# Fitting a minibinder to a BrnT family toxin

The site on this bacterial BrnT family toxin mixes greasy side chains with charged ones and spans both helices and strands. A binder must displace water from that mixed surface while compensating any polar groups it buries.

Target sequence: MRVGRKQAPGTLRLRGLDFALVNAIDWDTATYRRRERGGEVRYVSLAMLGDRLHHVVWTPRGRNTRIISMRKANDREIARYEQEQT

Starting design, a minibinder of 73 residues: MSKLKKFVKELINKVENDEDDVEFFADEFGENGEIALALASLFLLYVIGKPISKSEAKKILEEALKELEEEEQ

The predicted pose of the binder on its target:
């Protein structure tokens, strides 16, 4: 029996996937830049997810991380990331 | 068509065509930002091979699309 939108298979299976993504990101080797001084504080990180470097915008929420945006890093960002690892 | 529904259709197409990249900005989805993040998370976890298979990813996305289409009625 289905009880509204909360129990629909598609949307119910989406719960917790943001947490799983945060746990899959390699924060130990990530870079960090703080942004957004006039409003909510945001961080920009270059971080590995699997075998690819990603550009991640995020903000702390208590003990958790809220991802605001994510995309693959471009070549300039990759070069900068590699420089900072040395 | 709502931004969220368009995003789900985009992800389904990417899964079907074996595309391995997505870009999303939660701010573009307004109050649907958490759902958009969850959808992007599903796709990225599928891409990196964590326990979500291609068929599972497609099924979940198609069910989400169906639910969104029902909400428009």
């Amino acid at each position: 029996m289905r009880v509204g939108r909360k129990q629909a298979p598609g949307t119910l299976r989406l719960r917790g996937l943001d947490f799983a993504l945060v746990n899959a990101i390699d924060w130990d080797t990530a870079t960090y830049r703080r942004r957004e001084r006039g409003g909510e504080v945001r961080y920009v990180s270059l971080a590995m997810l699997g075998d690819r470097l990603h550009h991640v915008v995020w903000t702390p929420r208590g003990r958790n991380t809220r991802i605001i945006s994510m995309r693959k890093a471009n070549d300039r960002e990759i070069a900068r990331y590699e420089q900072e690892q040395t | 068509m709502s931004k969220l529904k368009k995003f789900v259709k985009e992800l389904i197409n990417k899964v079907e065509n074996d595309e391995d990249d997505v870009e999303f900005f939660a701010d573009e989805f307004g109050e649907n930002g958490e759902i958009a993040l969850a959808l992007a998370s599903l796709f990225l976890l599928y891409v990196i091979g964590k326990p979500i298979s291609k068929s599972e990813a497609k099924k979940i996305l198609e069910e989400a699309l169906k639910e969104l289409e029902e909400e428009e009625q």

All structures and binding outcomes here are computed estimates, and none has been tested at the bench. A script chooses the substitutions, and each variant is compared with the parent sequence, meaning the best design so far. Substitutions are always in the binder, and target residues are labelled as such.

## The loop along the target strand

The first variant is Glu23Gly + Glu71Ser. In the binder's loop, Glu23 rests against target Arg71, while Glu71 in helix 3 has no lasting partner. With this pair, the binder may well bind just as before, and the parent sequence stays. Gly23 only grazes target Met70 and Arg71, Ser71 remains free, and Glu67 gains a hydrogen bond to the backbone of target Gly10. The side chain at 23 seems to contribute little.

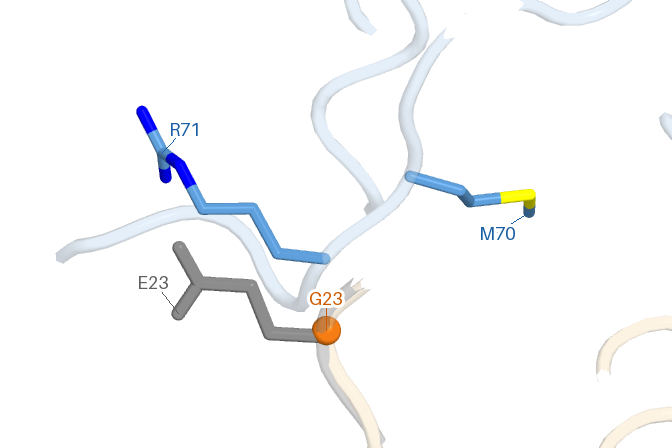
Glu23Gly beside target Met70 and Arg71, with the old side chain in gray, the new residue in orange and target residues in blue. Dashes in these pictures mark polar contacts in a single prediction; some don't hold up in repeat predictions, and the text doesn't count them.

In Phe24Leu + Glu67Arg, the outgoing phenylalanine lies on target Ile68 and Ser69 and shares a backbone hydrogen bond with target Met70. Glu67 touches target Ala8 and Thr11, hydrogen bonding to the latter. The predicted interaction is essentially undisturbed by these substitutions, which are not kept. Leu24 retains only the backbone bond, and Arg67 bonds to the backbone of target Gly10. A salt bridge to target Lys72 passes from Asp20 to Asp21, and Leu45 leaves target Leu17. The surviving backbone bond may be enough to position the loop.

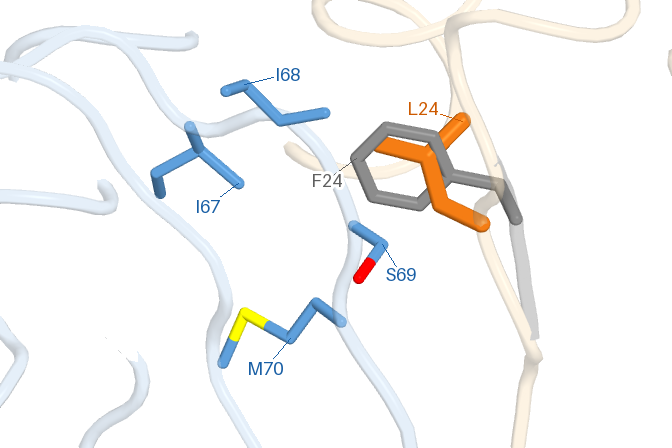
Phe24Leu with target Ile67, Ile68, Ser69 and Met70.

Asp20Tyr + Asp21Ser replaces two acids at target Lys72, the first forming a salt bridge and the second resting against it. What happens to predicted binding is that it falls steeply, and the variant is dropped. Ser21 still touches the lysine, but Tyr20 finds no steady partner. Removing two negative charges beside a basic patch could be responsible, as could a poor fit for tyrosine.

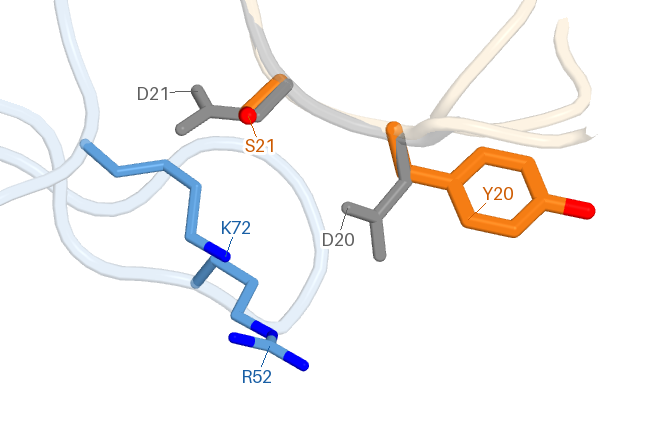
Asp20Tyr + Asp21Ser near target Arg52 and Lys72.

Phe25His + Ala64Val changes a loop residue lying on target Ser69 and a helix 3 residue that scarcely reaches target Gly10. All told, this variant is predicted to bind more strongly, and it becomes the parent sequence. His25 keeps the serine contact, Val64 settles against target Gly10 and Leu14, and Glu67 adds a bond to the backbone of target Gly10. Valine plausibly fills space left open by the glycine, although histidine may share the credit.

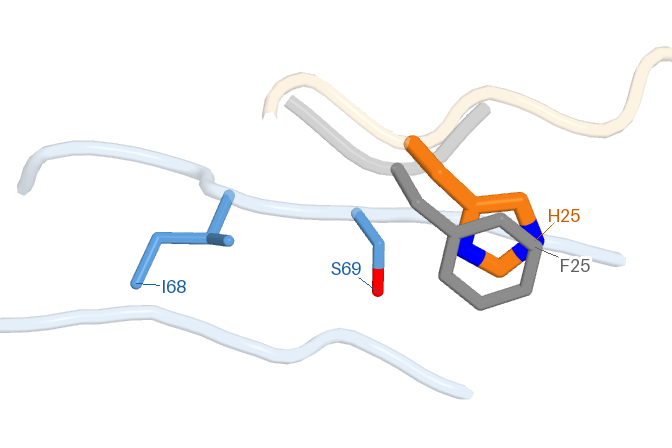
Phe25His beside target Ile68 and Ser69.

## Helix 2 and the neighbouring contacts

Next comes Asp20Glu + Asn32Glu + Ile48Val. In this parent sequence Asp20 pairs with target Arg52, Asn32 brushes target Met1, and Ile48 in helix 2 leans on target Leu49. Swapped in together, these substitutions do not appreciably alter modelled binding and are set aside. Glu20 and Val48 keep the same partners, and Glu32 and Glu71 form salt bridges to target Arg5. Leu42 loses target Leu14, while Leu45 trades target Leu17 for target Leu21. The added charge pairs may be worth little, or may be offset by the altered packing.

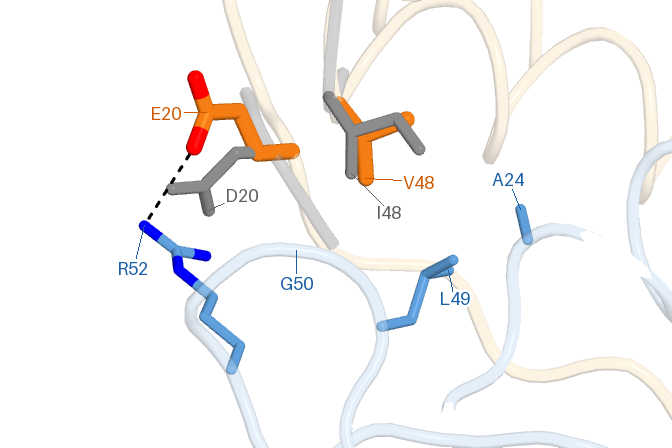
Ile48Val + Asp20Glu with target Ala24, Leu49, Gly50 and Arg52.

Asp21Asn + Ile48Leu alters the residues touching target Lys72 and Leu49, respectively. With these, the binder is expected to hold the target much as before, so the parent sequence stands. Both contacts persist, suggesting that position 21 can do without its charge and that position 48 accepts several aliphatic shapes.

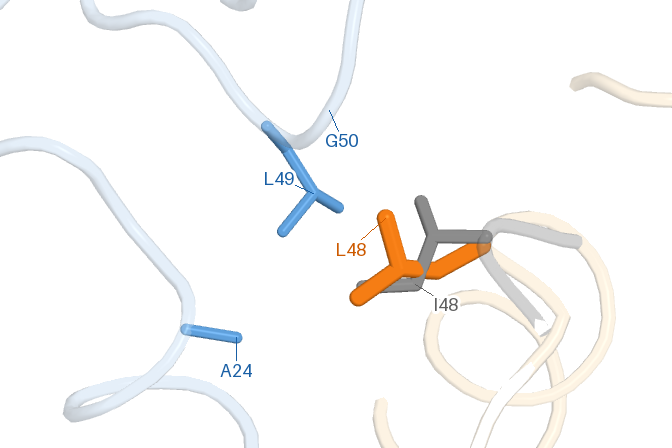
Ile48Leu near target Ala24, Leu49 and Gly50.

Asp20Tyr + Ser41Ile replaces the acid paired with target Arg52 and a small helix 2 residue nestled against target Leu17 and Leu21. Due to this pair, the predicted interaction is severely undermined, and the variant is discarded. The binder cannot be placed reliably on the target, so there are no new contacts to interpret. Isoleucine may crowd a close approach between helices, but Tyr20 also appeared in the earlier steep loss, and either could be at fault.

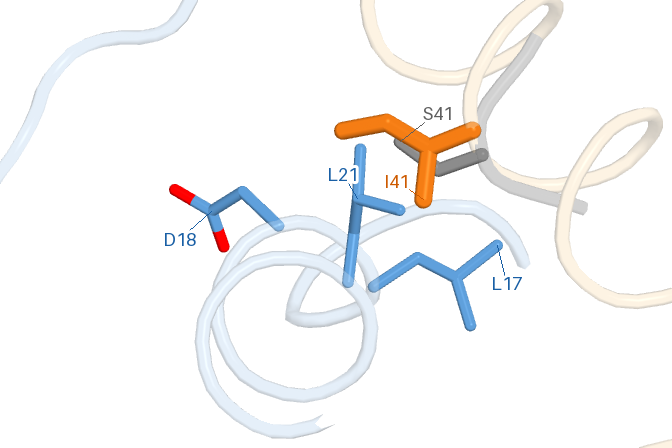
Ser41Ile with target Leu17, Asp18 and Leu21.

In Val22Ile + Glu31Ala, the valine only skims target Met70, Arg71 and Lys72, and the glutamate has no regular contact. All told, the modelled variant binds about the same and is not retained. Neither new residue engages the target further. The salt bridge from Asp20 to target Arg52 disappears without evident cost, so that particular pairing seems dispensable.

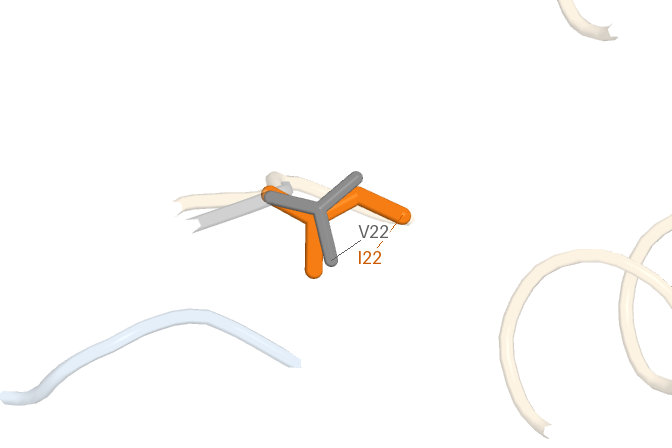
Val22Ile, with no target residue near enough to be drawn.

Asp21Glu + Val64Ala lengthens the acid beside target Lys72 and trims the residue covering target Gly10 and Leu14. Swapped into the parent sequence, the pair impairs predicted binding and is rejected. Glu21 still meets the lysine, whereas Ala64 makes only faint contact with target Gly10. Lost valine packing is the likelier cause and agrees with the earlier gain, though Glu21 cannot be excluded.

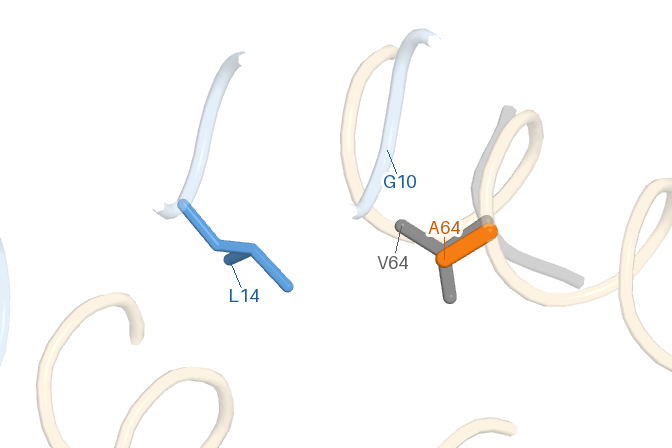
Val64Ala opposite target Gly10 and Leu14.

Ser41Ala + Glu67Val changes the serine against target Leu17 and Leu21, along with a glutamate that here touches target Pro9 and bonds to the backbone of target Gly10. Placed in the parent sequence, these substitutions weaken computed binding, and neither is kept. Ala41 holds both leucines, but Val67 rests on target Ala8 without the hydrogen bond, and Leu45 slips off target Leu17. The tolerated Arg67 did make that bond, so position 67 may need a long polar side chain. Loss of the serine hydroxyl could also matter.

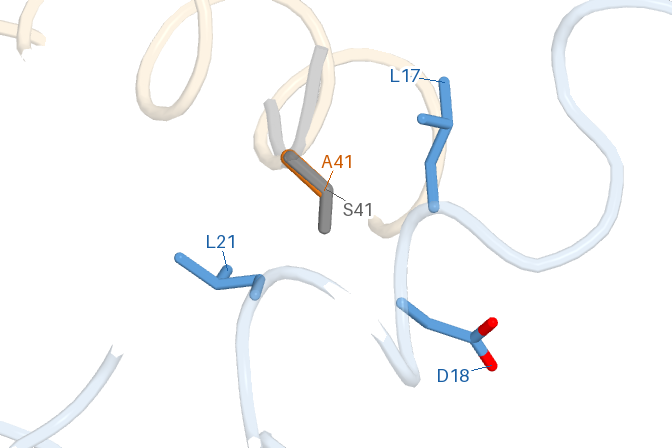
Ser41Ala with target Leu17, Asp18 and Leu21.

Asp20Glu + Leu44Lys involves the partner of target Arg52 and a leucine seated among target Leu21, Leu49 and Met70. With this pair, the binder is predicted to bind less avidly, leaving the parent sequence in place. Glu20 has no stable contact. Lys44 keeps target Leu49 and Met70 and hydrogen bonds to target His54, but loses target Leu21. Since Glu20 was tolerated before, the probable cost is moving a charged amine out of water into an oily patch.

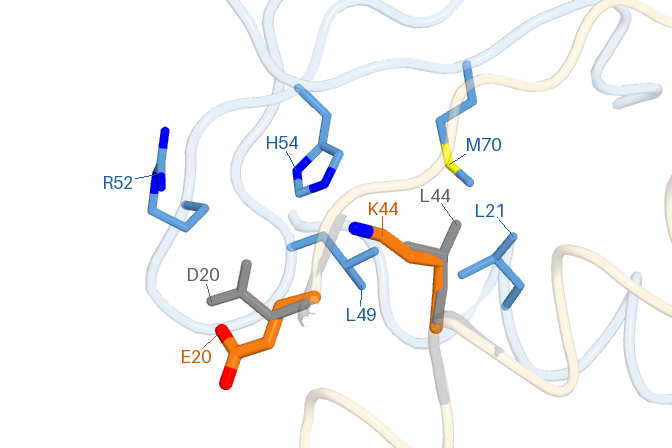
Leu44Lys + Asp20Glu with target Leu21, Leu49, Arg52, His54 and Met70.

In Glu23Ile + Ile35Trp + Ile48Leu, Glu23 lies against target Arg71, Ile35 just reaches target Leu14, and Ile48 meets target Leu49. The modelled interaction is largely undisturbed by the three, and they are not carried forward. Ile23 and Leu48 preserve their contacts, Trp35 now presses on target Leu14, and Asp20 loses its salt bridge. Extra bulk at 35 appears to bring no net benefit in this combination.

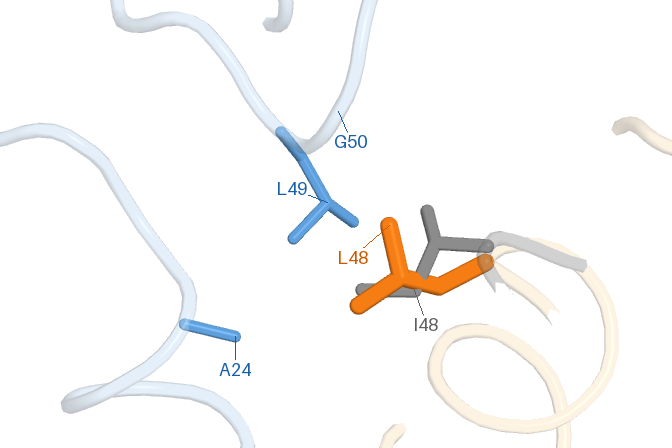
Ile48Leu alongside target Ala24, Leu49 and Gly50.

## The strand edge and helix 3

Glu23Ile + Phe24Leu changes adjacent loop residues, one on target Arg71 and the other on target Ile68 and Ser69. What happens to computed binding is that it roughly stays put, as does the parent sequence. Ile23 still touches the arginine, and Leu24 again gives up the ring's packing while keeping the backbone bond to target Met70. A smaller hydrophobic residue seems an adequate substitute for phenylalanine.

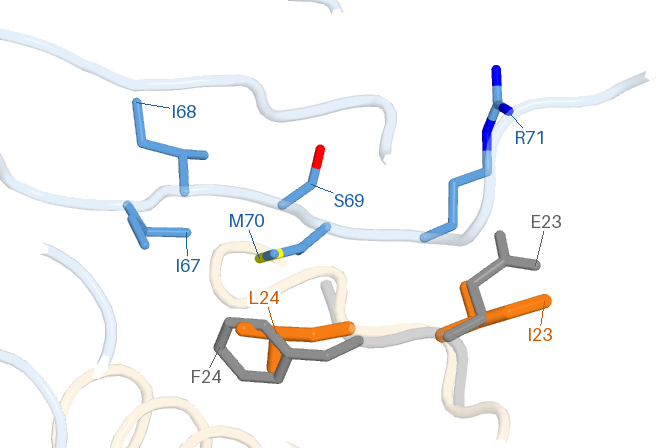
Phe24Leu + Glu23Ile along the target strand from Ile67 to Arg71.

Glu23Lys + Glu63Asp reverses the charge beside target Arg71 and shortens a helix 3 acid that forms a salt bridge with target Arg13. All told, the variant is expected to bind little differently and is passed over. Lys23 rests on target Arg71 despite their like charges, reinforcing the impression of a permissive position. Asp63 loses the bridge and merely grazes target Gly10, apparently at little cost.

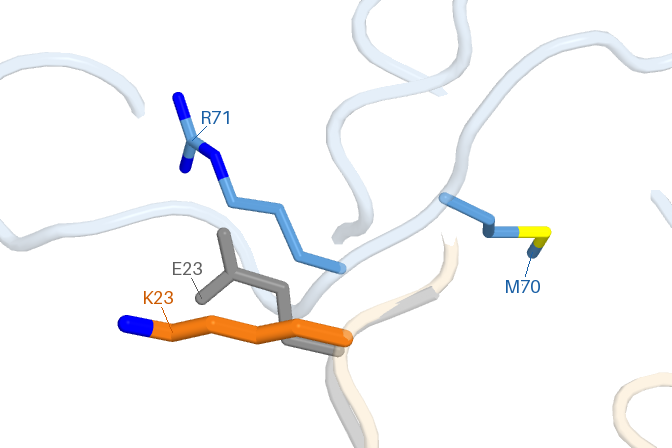
Glu23Lys beside target Met70 and Arg71.

In Phe24Tyr + Lys59Glu + Leu68Ile, the original ring covers target Ile68 and Ser69, Lys59 sits near the similarly charged target Arg13, and Leu68 has no consistent partner. Swapped in, the trio boosts predicted binding, and this variant becomes the parent sequence. Tyr24 keeps the earlier contacts and adds target Ile67, Glu59 forms a salt bridge with target Arg13, and binder Ile68 stays unengaged. Asp27 loses its bridge to target Arg42. Turning repulsion into attraction is a persuasive explanation, but the wider reach of tyrosine may contribute too.

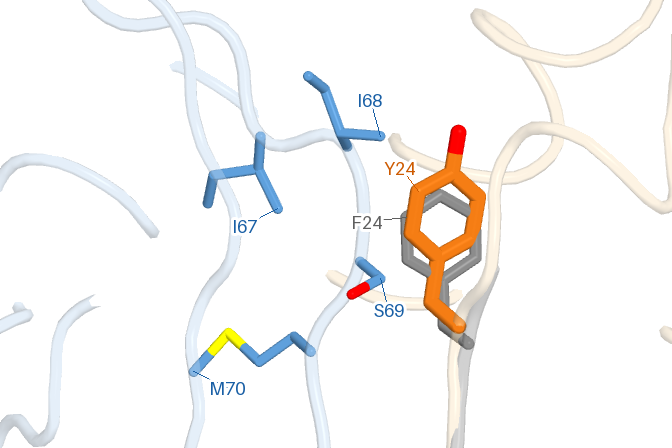
Phe24Tyr with target Ile67, Ile68, Ser69 and Met70.

Glu59Asp + Glu63Asp shortens both acids now paired with target Arg13. With these, the binder is predicted to bind about as avidly as before, and the glutamates stay. Both salt bridges survive. Val64 adds contact with target Thr11, while Glu67 shifts from target Ala8 and Gly10 to target Pro9 and Thr11. Charge seems to matter more than length around this arginine.

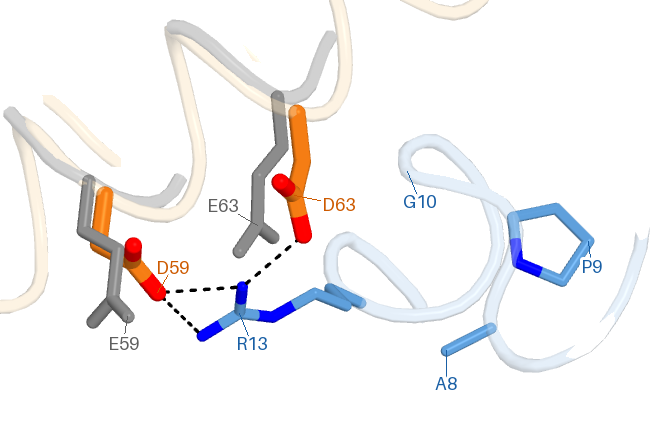
Glu63Asp + Glu59Asp with target Ala8, Pro9, Gly10 and Arg13.

In Ala26Glu + Ile52Leu + Ile60Ala, Ala26 touches target Ile68 and bonds to its backbone, Ile52 brushes target Leu17, and Ile60 lies along target Arg13. Due to these substitutions, the computed interaction is undermined, and they are dropped. Glu26 keeps its contacts and adds a salt bridge to target Arg66, but Leu52 and Ala60 lack steady partners, and Glu59 loses target Arg13. Ile60 may help hold that arginine in reach of the acid, although its effect is not isolated.

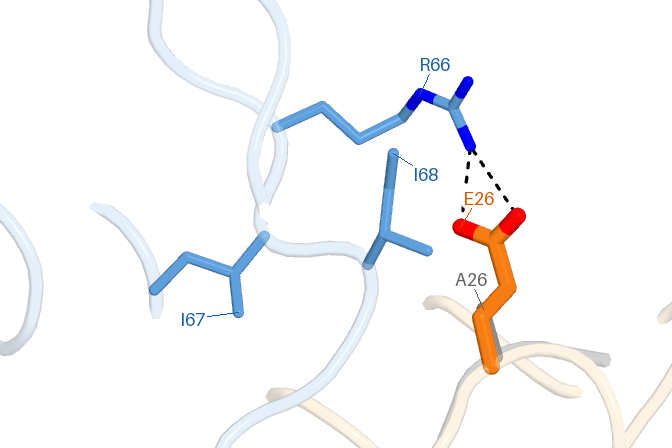
Ala26Glu beside target Arg66, Ile67 and Ile68.

Tyr24Glu + Gly33Ser + Leu42Met replaces the ring spanning target Ile67 to Ser69, a glycine glancing off target Arg66, and a leucine on target Leu14 and Leu17. Predicted binding goes down sharply, and the parent sequence is retained. Ser33 and Met42 keep their predecessors' contacts, but Glu24 holds only the backbone bond. Ala26 no longer rests on target Ile68, Asp20 switches from target Arg52 to target Lys72, and Ile60 gains target Leu14. Because leucine shed the ring's packing harmlessly, the likelier problem is a charge beside the target's isoleucines, though the other two substitutions may contribute.

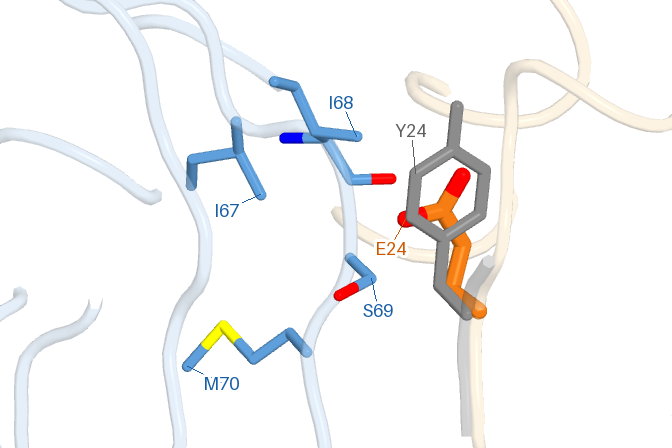
Tyr24Glu with target Ile67, Ile68, Ser69 and Met70.

## The whole interface

The best design carries Phe24Tyr + Phe25His + Lys59Glu + Ala64Val + Leu68Ile. It is predicted to bind far better than the starting design, and its interface is modelled with confidence.

Final sequence: MSKLKKFVKELINKVENDEDDVEYHADEFGENGEIALALASLFLLYVIGKPISKSEAKEILEEVLKEIEEEEQ

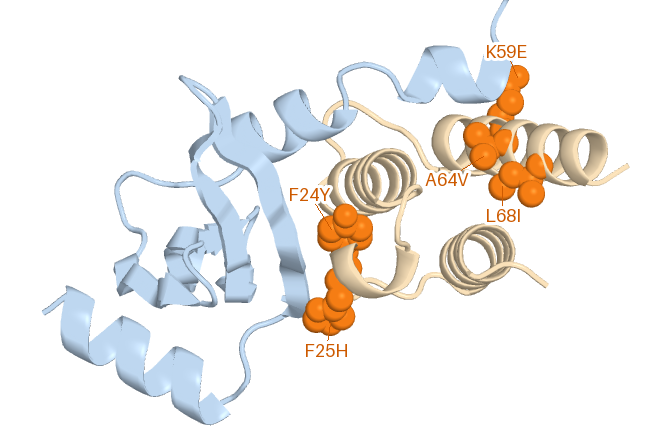
The final complex, with the target in pale blue, the binder in pale orange and side chains that differ from the start as orange spheres.

The predictions favor a hydrophobic face on helix 2, with binder Leu37, Ala38, Leu39, Leu42, Leu44, Leu45 and Ile48 covering the surface around target Leu14, Leu17, Leu21 and Leu49. Alongside it, loop positions 24 and 26 make backbone hydrogen bonds to target Met70 and Ile68, and position 24 suits an aromatic or aliphatic side chain. On helix 3, the favored arrangement has acids at 59 and 63 with Ile60 around target Arg13, valine at 64 over target Gly10 and Leu14, and a hydrogen-bonding side chain at 67. Position 23 accepts varied chemistry, and 48 accepts valine or leucine.

Since every variant combines substitutions, the cautions are inferences. The predictions argue against charge at 24 or 44, tyrosine at 20, bulk at 41, and trimming 60 or 64 to alanine. They favor preserving the nonpolar packing and matching the charge of target Arg13 over collecting extra salt bridges elsewhere.